User: The target is a cytochrome c oxidase assembly factor Coa1 family protein from Empedobacter stercoris.

Target sequence: MNRLTSNSDVMKHAMNIINHNPEIRQKLGTDIETDGMYIGNISISNNKGEANITVPIKGTKGTGSAIIVGKKEFDKWIYEKIAVQIDETGEVIQIEKVKE

Starting nanobody, numbered sequentially: EVQLVESGGGLVQPGGSLRLSCAASGRSISDFNTAWFRQAPGQEREFVAGILSRIDTTLYADSVRGRFTNSRDNSKNTLYLQMNSLRAEDTAVYYCAAASPGRIRGFYRAEKYDYWGQGTLVTVSS

In silico complex, binder last:
């Protein structure tokens, strides 16, 4: 169930990007972290990987869900989509052109 | 309100394929998060695949990933579930469901969906 903690690199990296987004911080606050199990797929083989997941998240001001779509190539995660939907309002905040 | 009608179920041998359809009427499927669930005898409804409308993202349960393809055709107001490499454990009644797109927490849980079709039976048997 939590066997994918060995693949926590993608989750840590995505949460860091989310925590540095000003719009998301305004809605969810600080210290944003996962708040339950993700659904979807994270797979890594050699230096390649893919992720297509949704996971509940919480911060100091509220809760939501993160949607993470990306690939890992040559030890770097390249995200095609990182978005957060805010539970309270239903608002979706998309993070464009994420490189970290 | 939206009305959902599933079709395409039937009897198929292991390794075979079926395509399920979910025709919607009343409102556009693009206004909803949509999902396929299935229920085997004596079991609770299980999430199979879904589309998060506001983000236009399709997600799959681990048990079907790589074998099933979930898609939609907005011009026909219809969802499709292409099921390949079918196994005996895929035997179930398959349901199409729709929910408001305003919240995706718990998207995989059946109780979060407001509109349901009547279901279509898929039997995988030799």
């Amino acid at each position: 169930m939590n066997r994918l903690t060995s693949n926590s690199d993608v989750m840590k990296h995505a949460m860091n990007i989310i925590n540095h987004n000003p719009e998301i911080r305004q809605k969810l606050g600080t210290d944003i972290e996962t708040d339950g199990m993700y659904i979807g797929n994270i797979s890594i083989s050699n230096n390649k990987g893919e992720a297509n997941i949704t996971v509940p998240i919480k911060g100091t001001k509220g809760t939501g869900s993160a949607i993470i779509v990306g690939k890992k190539e040559f030890d770097k995660w390249i995200y095609e989509k990182i978005a957060v939907q805010i539970d309270e309002t239903g608002e979706v905040i998309q993070i464009e052109k994420v490189k970290e | 309100e939206v009305q959902l009608v599933e079709s395409g179920g039937g009897l198929v041998q292991p390794g075979g394929s079926l395509r399920l359809s979910c025709a919607a009427s009343g409102r556009s499927i693009s206004d909803f998060n949509t999902a396929w669930f299935r229920q085997a005898p004596g079991q609770e409804r299980e999430f199979v695949a879904g589309i998060l409308s506001r983000i236009d993202t399709t997600l799959y349960a681990d048990s079907v990933r790589g074998r099933f393809t979930n898609s939609r055709d907005n011009s026909k107001n219809t969802l499709y579930l292409q099921m390949n490499s079918l196994r005996a454990e895929d035997t179930a009644v398959y349901y199409c469901a729709a929910a408001s797109p305003g919240r995706i927490r718990g998207f995989y849980r059946a109780e979060k969906y407001d509109y349901w079709g009547q279901g279509t039976l898929v039997t995988v048997s030799s």

Model: All structures and binding effects discussed here are computed, not measured.

User: What does G102->K in the nanobody's CDR3 do?

Model: The modelled interaction gets much stronger, and this becomes the parent sequence. Glycine only grazes target Q85, I86 and G90; lysine adds a light touch on T89, while binder F47 leaves target I39. These contacts hardly explain so large a gain, though a positive charge may suit the target's acidic loop around D87 and E88.

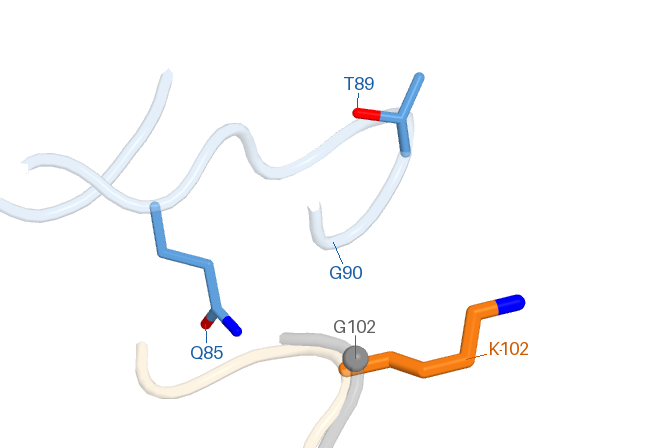
G102->K beside target Q85, T89 and G90, with the old side chain gray, the new one orange and target residues blue. Here and below, any dashes link polar atoms that lie close in one sampled model; the text counts only contacts that most of the models share.

User: What about T57->N in CDR2?

Model: It scores above the parent sequence and is carried forward. Both residues rest against target I67, but asparagine trades threonine's hydrogen bond to target K81 for one to target N52. Its amide, both a donor and an acceptor, may pair well with another asparagine.

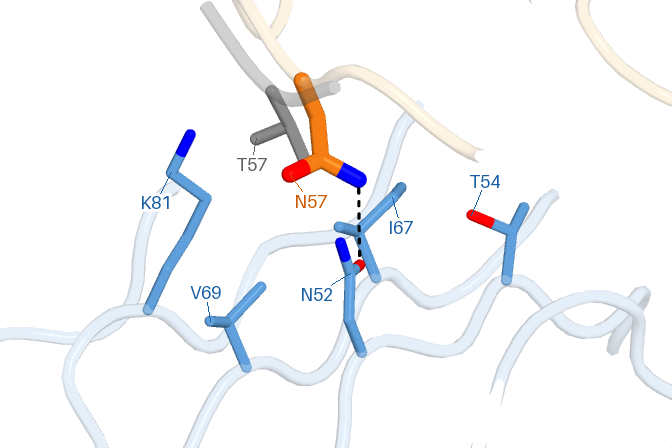
T57->N with target N52, I67 and K81.

User: And Y108->D in CDR3?

Model: This is a better predicted binder, so the mutation stays. Either side chain meets target I39. Elsewhere, binder D62 gains a hydrogen bond to target N41, and binder L59 settles against target I53 and T54, while binder F107 loses contact. The benefit may therefore be indirect.

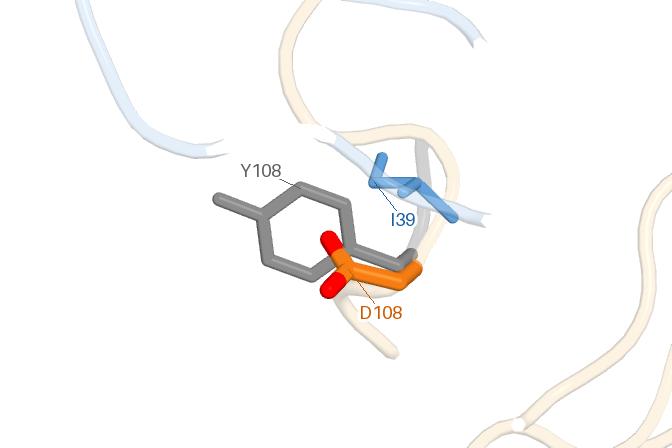
Y108->D beside target I39.

User: How does F107->Y in the same loop fare?

Model: It scores below the parent sequence, which keeps phenylalanine. Both rings merely brush target I39, so the contacts do not explain the drop. The added hydroxyl finds no partner on the target.

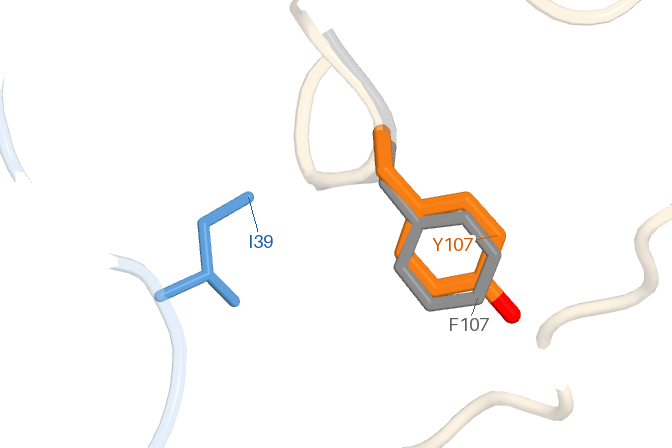
F107->Y near target I39.

User: What if the mutation is F107->D?

Model: The modelled interaction gets much weaker, and it is dropped. Phenylalanine's faint contact with target I39 gives way to a complex too uncertain to interpret. Perhaps the nonpolar ring supports the shape of CDR3 in a way a small, charged side chain cannot.

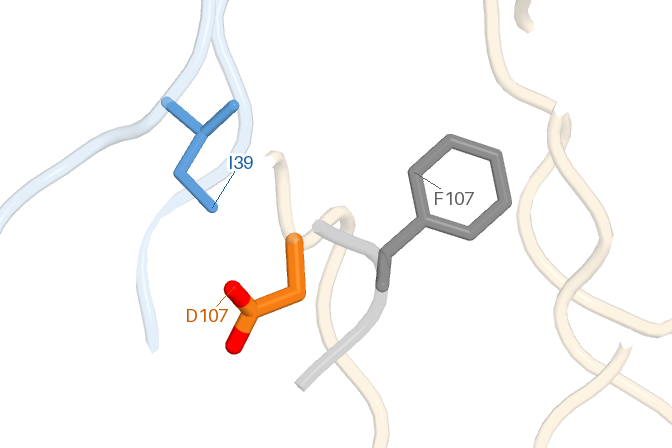
F107->D with target I39.

User: What happens with L59->Y in CDR2?

Model: The result is a poorer predicted binder, so leucine stays. Tyrosine keeps leucine's contacts with target N52, I53 and T54 and also reaches I39. However, the hydrogen bonds from binder D56 to target K81 and binder D62 to target N41 disappear, suggesting that the larger ring shifts the fit.

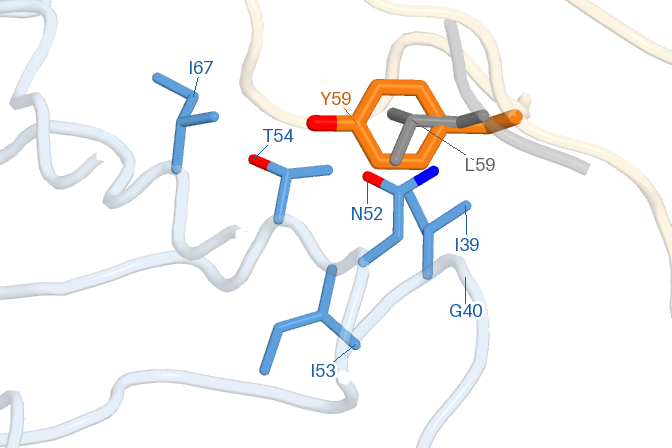
L59->Y among target I39, N52, I53 and T54.

User: And I104->Y in CDR3?

Model: It scores below the parent sequence and is set aside. Isoleucine lies across target T54, S65, I67 and Q85. Tyrosine gives up T54 and S65, reaching V92 and forming a backbone hydrogen bond to Q85. Binder D56 and R103 lose hydrogen bonds, so the ring may be too bulky here.

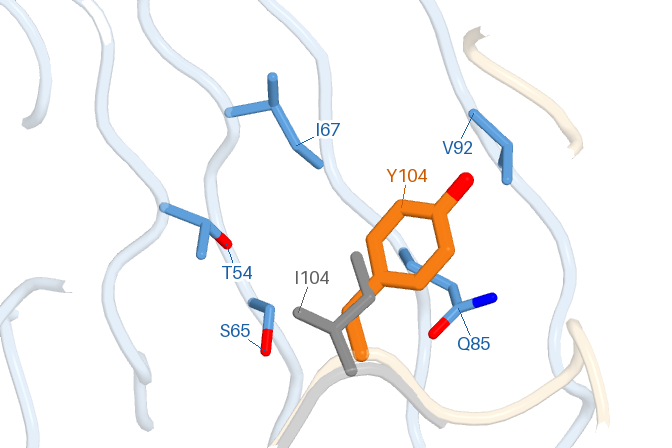
I104->Y with target T54, S65, I67, Q85 and V92.

User: How about I104->V?

Model: The modelled interaction is about the same, and the parent sequence keeps isoleucine. Valine holds on to target T54, S65 and Q85 but falls short of I67. A compact, branched side chain seems sufficient.

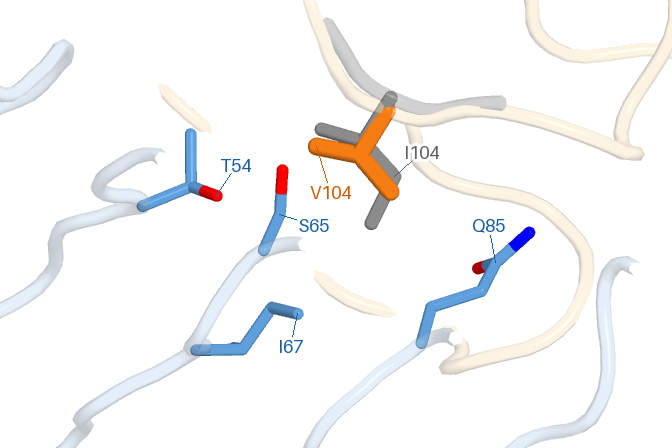
I104->V with target T54, S65, I67 and Q85.

User: What does F107->E do?

Model: It is a poorer predicted binder and is not kept. Like phenylalanine, glutamate only skims target I39. Binder R103 swaps its hydrogen bond to the backbone of target D87 for a salt bridge, while binder L59 slips off target I53 and T54. Every replacement tried at 107 is more polar, so nonpolar character may matter.

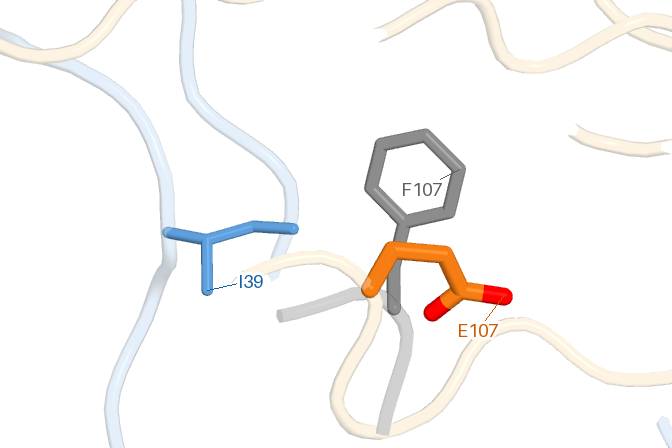
F107->E near target I39.

User: And N57->R in CDR2?

Model: This scores far below the parent sequence, so asparagine remains. Arginine abandons target N52 and I67 to lie against V69 and K81 and form a salt bridge with E80. Binder I55 and D56 both lose their backbone hydrogen bonds to target K81. The long side chain seems to disturb CDR2 more than the salt bridge can repay.

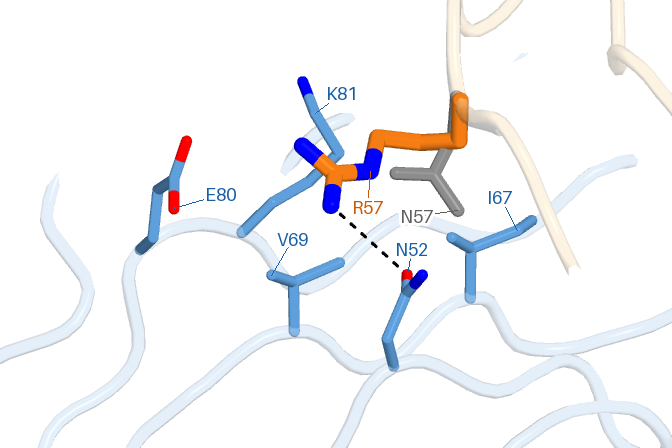
N57->R with target N52, I67, V69, E80 and K81.

User: What about R54->N, also in CDR2?

Model: The modelled interaction gets weaker, and the mutation is rejected. Arginine donates a hydrogen bond to the backbone of target G90. Asparagine, probably too short, makes no lasting contact with the target.

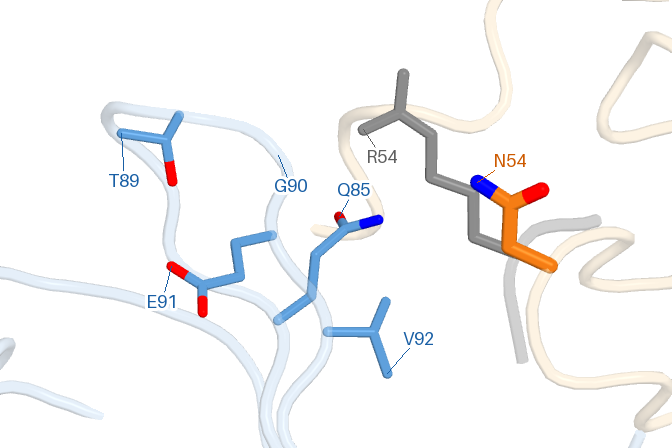
R54->N near target G90 and V92.

User: What does the reversal K102->G do in the current parent sequence?

Model: It gives a poorer predicted binder, so lysine stays. Glycine retains the backbone hydrogen bond to target Q85 but loses lysine's contact with T89, and binder P101 and D56 lose backbone hydrogen bonds too. Glycine's flexibility may loosen the loop.

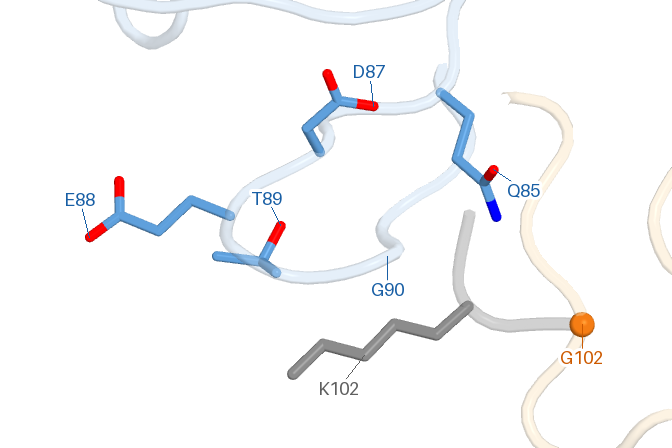
K102->G beside target Q85, D87 and T89.

User: How does R54->F compare?

Model: It scores below the parent sequence and goes no further. The hydrogen bond to target G90 is replaced by contact with V92, while neighboring binder I55 loses its side-chain contacts with target K81 and V92. The ring may be crowding it out.

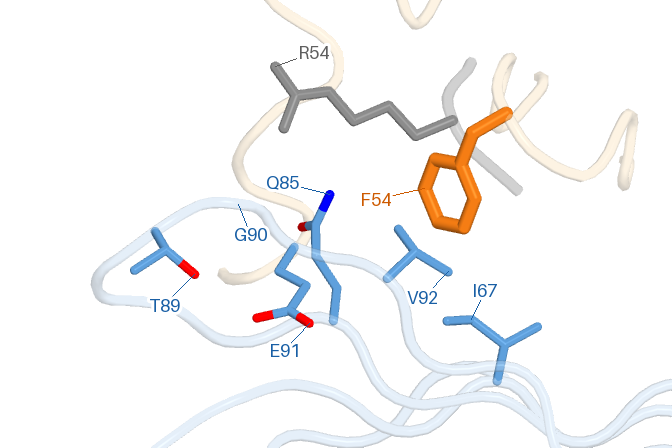
R54->F with target I67, G90 and V92.

User: And R54->L?

Model: It scores about level with the parent sequence, which keeps arginine. Leucine also exchanges the bond to target G90 for contact with V92, but leaves binder I55 undisturbed. Nonpolar contact can apparently stand in for that bond if the neighbors stay in place.

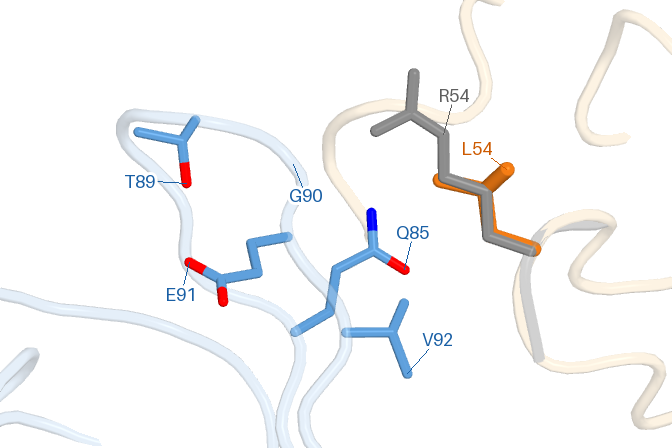
R54->L with target G90 and V92.

User: What about L52->I in CDR2?

Model: The modelled interaction is essentially unchanged, and leucine is retained. Leucine grazes target I67, and isoleucine adds equally faint contacts with T54 and Q85. This position seems peripheral enough to accept either isomer.

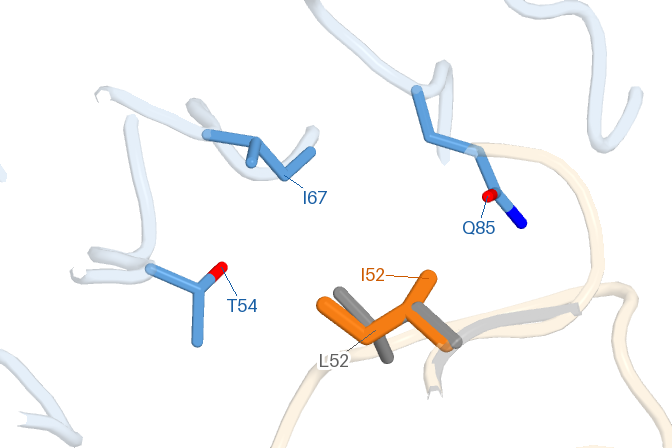
L52->I near target T54, I67 and Q85.

User: How does D108->I in CDR3 turn out?

Model: It is a poorer predicted binder, so aspartate stays. Isoleucine still meets target I39 and might seem its natural partner. Yet binder D62 loses target N41, and binder L59 loses target I53 and T54. These are the contacts gained when aspartate replaced tyrosine, which supports an indirect role.

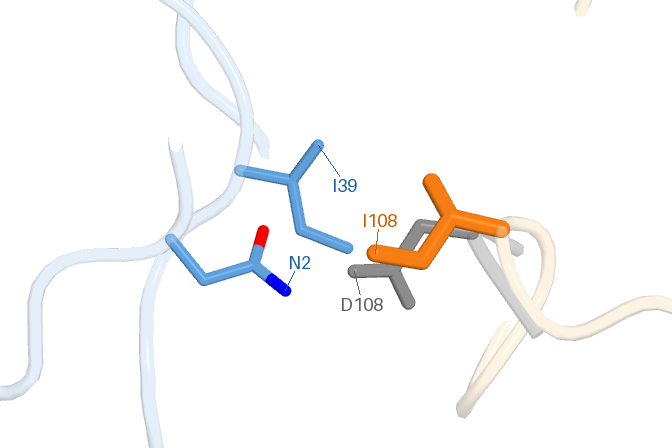
D108->I with target N2 and I39.

User: What happens with L59->A?

Model: The modelled interaction gets weaker, and leucine is kept. Where leucine covers target N52, I53 and T54, alanine only brushes T54. Binder F107 gains contact with target I39 and T54, evidently without compensating. Since tyrosine also falls short, a medium-sized side chain appears to fit best.

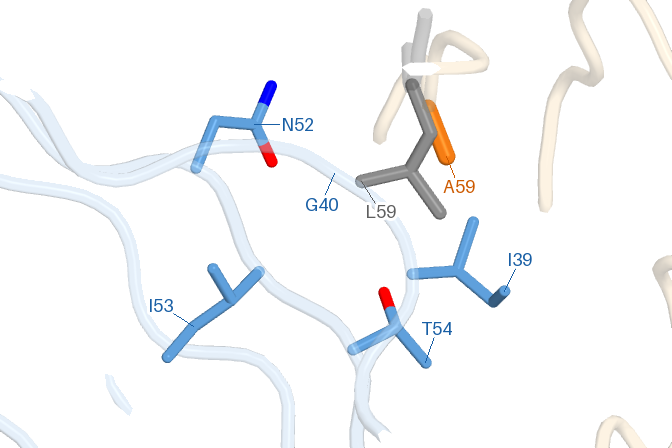
L59->A with target I39, N52, I53 and T54.

User: And R105->V in CDR3?

Model: It scores below the parent sequence and is discarded. Arginine forms salt bridges with target D35 and D87 and a hydrogen bond to the backbone of target I57. Valine, short and uncharged, can make none of these and sits loosely by target P56 and S65, which probably explains the loss.

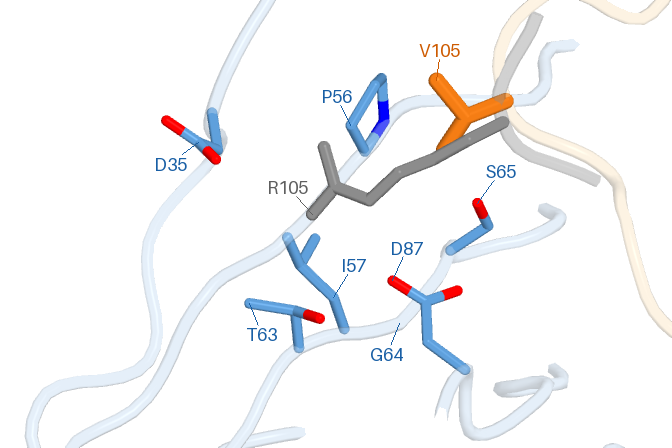
R105->V with target D35, P56, I57, S65 and D87.

User: Which design is best overall?

Model: The one carrying G102->K, T57->N and Y108->D. It is a far better predicted binder than the start, with a confidently modelled interface.

Its sequence: EVQLVESGGGLVQPGGSLRLSCAASGRSISDFNTAWFRQAPGQEREFVAGILSRIDNTLYADSVRGRFTNSRDNSKNTLYLQMNSLRAEDTAVYYCAAASPKRIRGFDRAEKYDYWGQGTLVTVSS

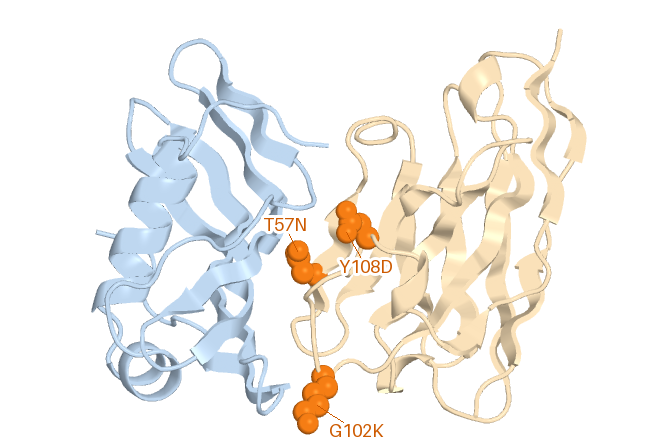
The final complex, with the target pale blue, the binder pale orange and side chains that differ from the start as orange spheres.

User: What does this target want from a binder?

Model: The predictions favor CDR2 and CDR3 lying across the target's strands, held by backbone hydrogen bonds to target N52, K81 and Q85, with the framework reaching target N41 and E50.

In the binder's CDR2, they favor asparagine at 57 to bond with target N52, and leucine at 59 over target N52, I53 and T54. Position 54 takes arginine or leucine, facing target G90 or V92. Binder I55 covers target I67, K81 and V92, though no step varies it.

In CDR3, they favor lysine at 102 by target T89, isoleucine or valine at 104, and arginine at 105 between target D35 and D87. Phenylalanine at 107 and aspartate at 108, both near target I39, are preferred for reasons that may be indirect.

They disfavor aromatic rings at 54, 59 and 104, arginine at 57, more polar residues at 107, and tyrosine or isoleucine at 108. Asparagine at 54, glycine at 102, alanine at 59 and valine at 105 all give up contacts. Above all, they suggest avoiding new contacts that come at the cost of the neighbors' hydrogen bonds.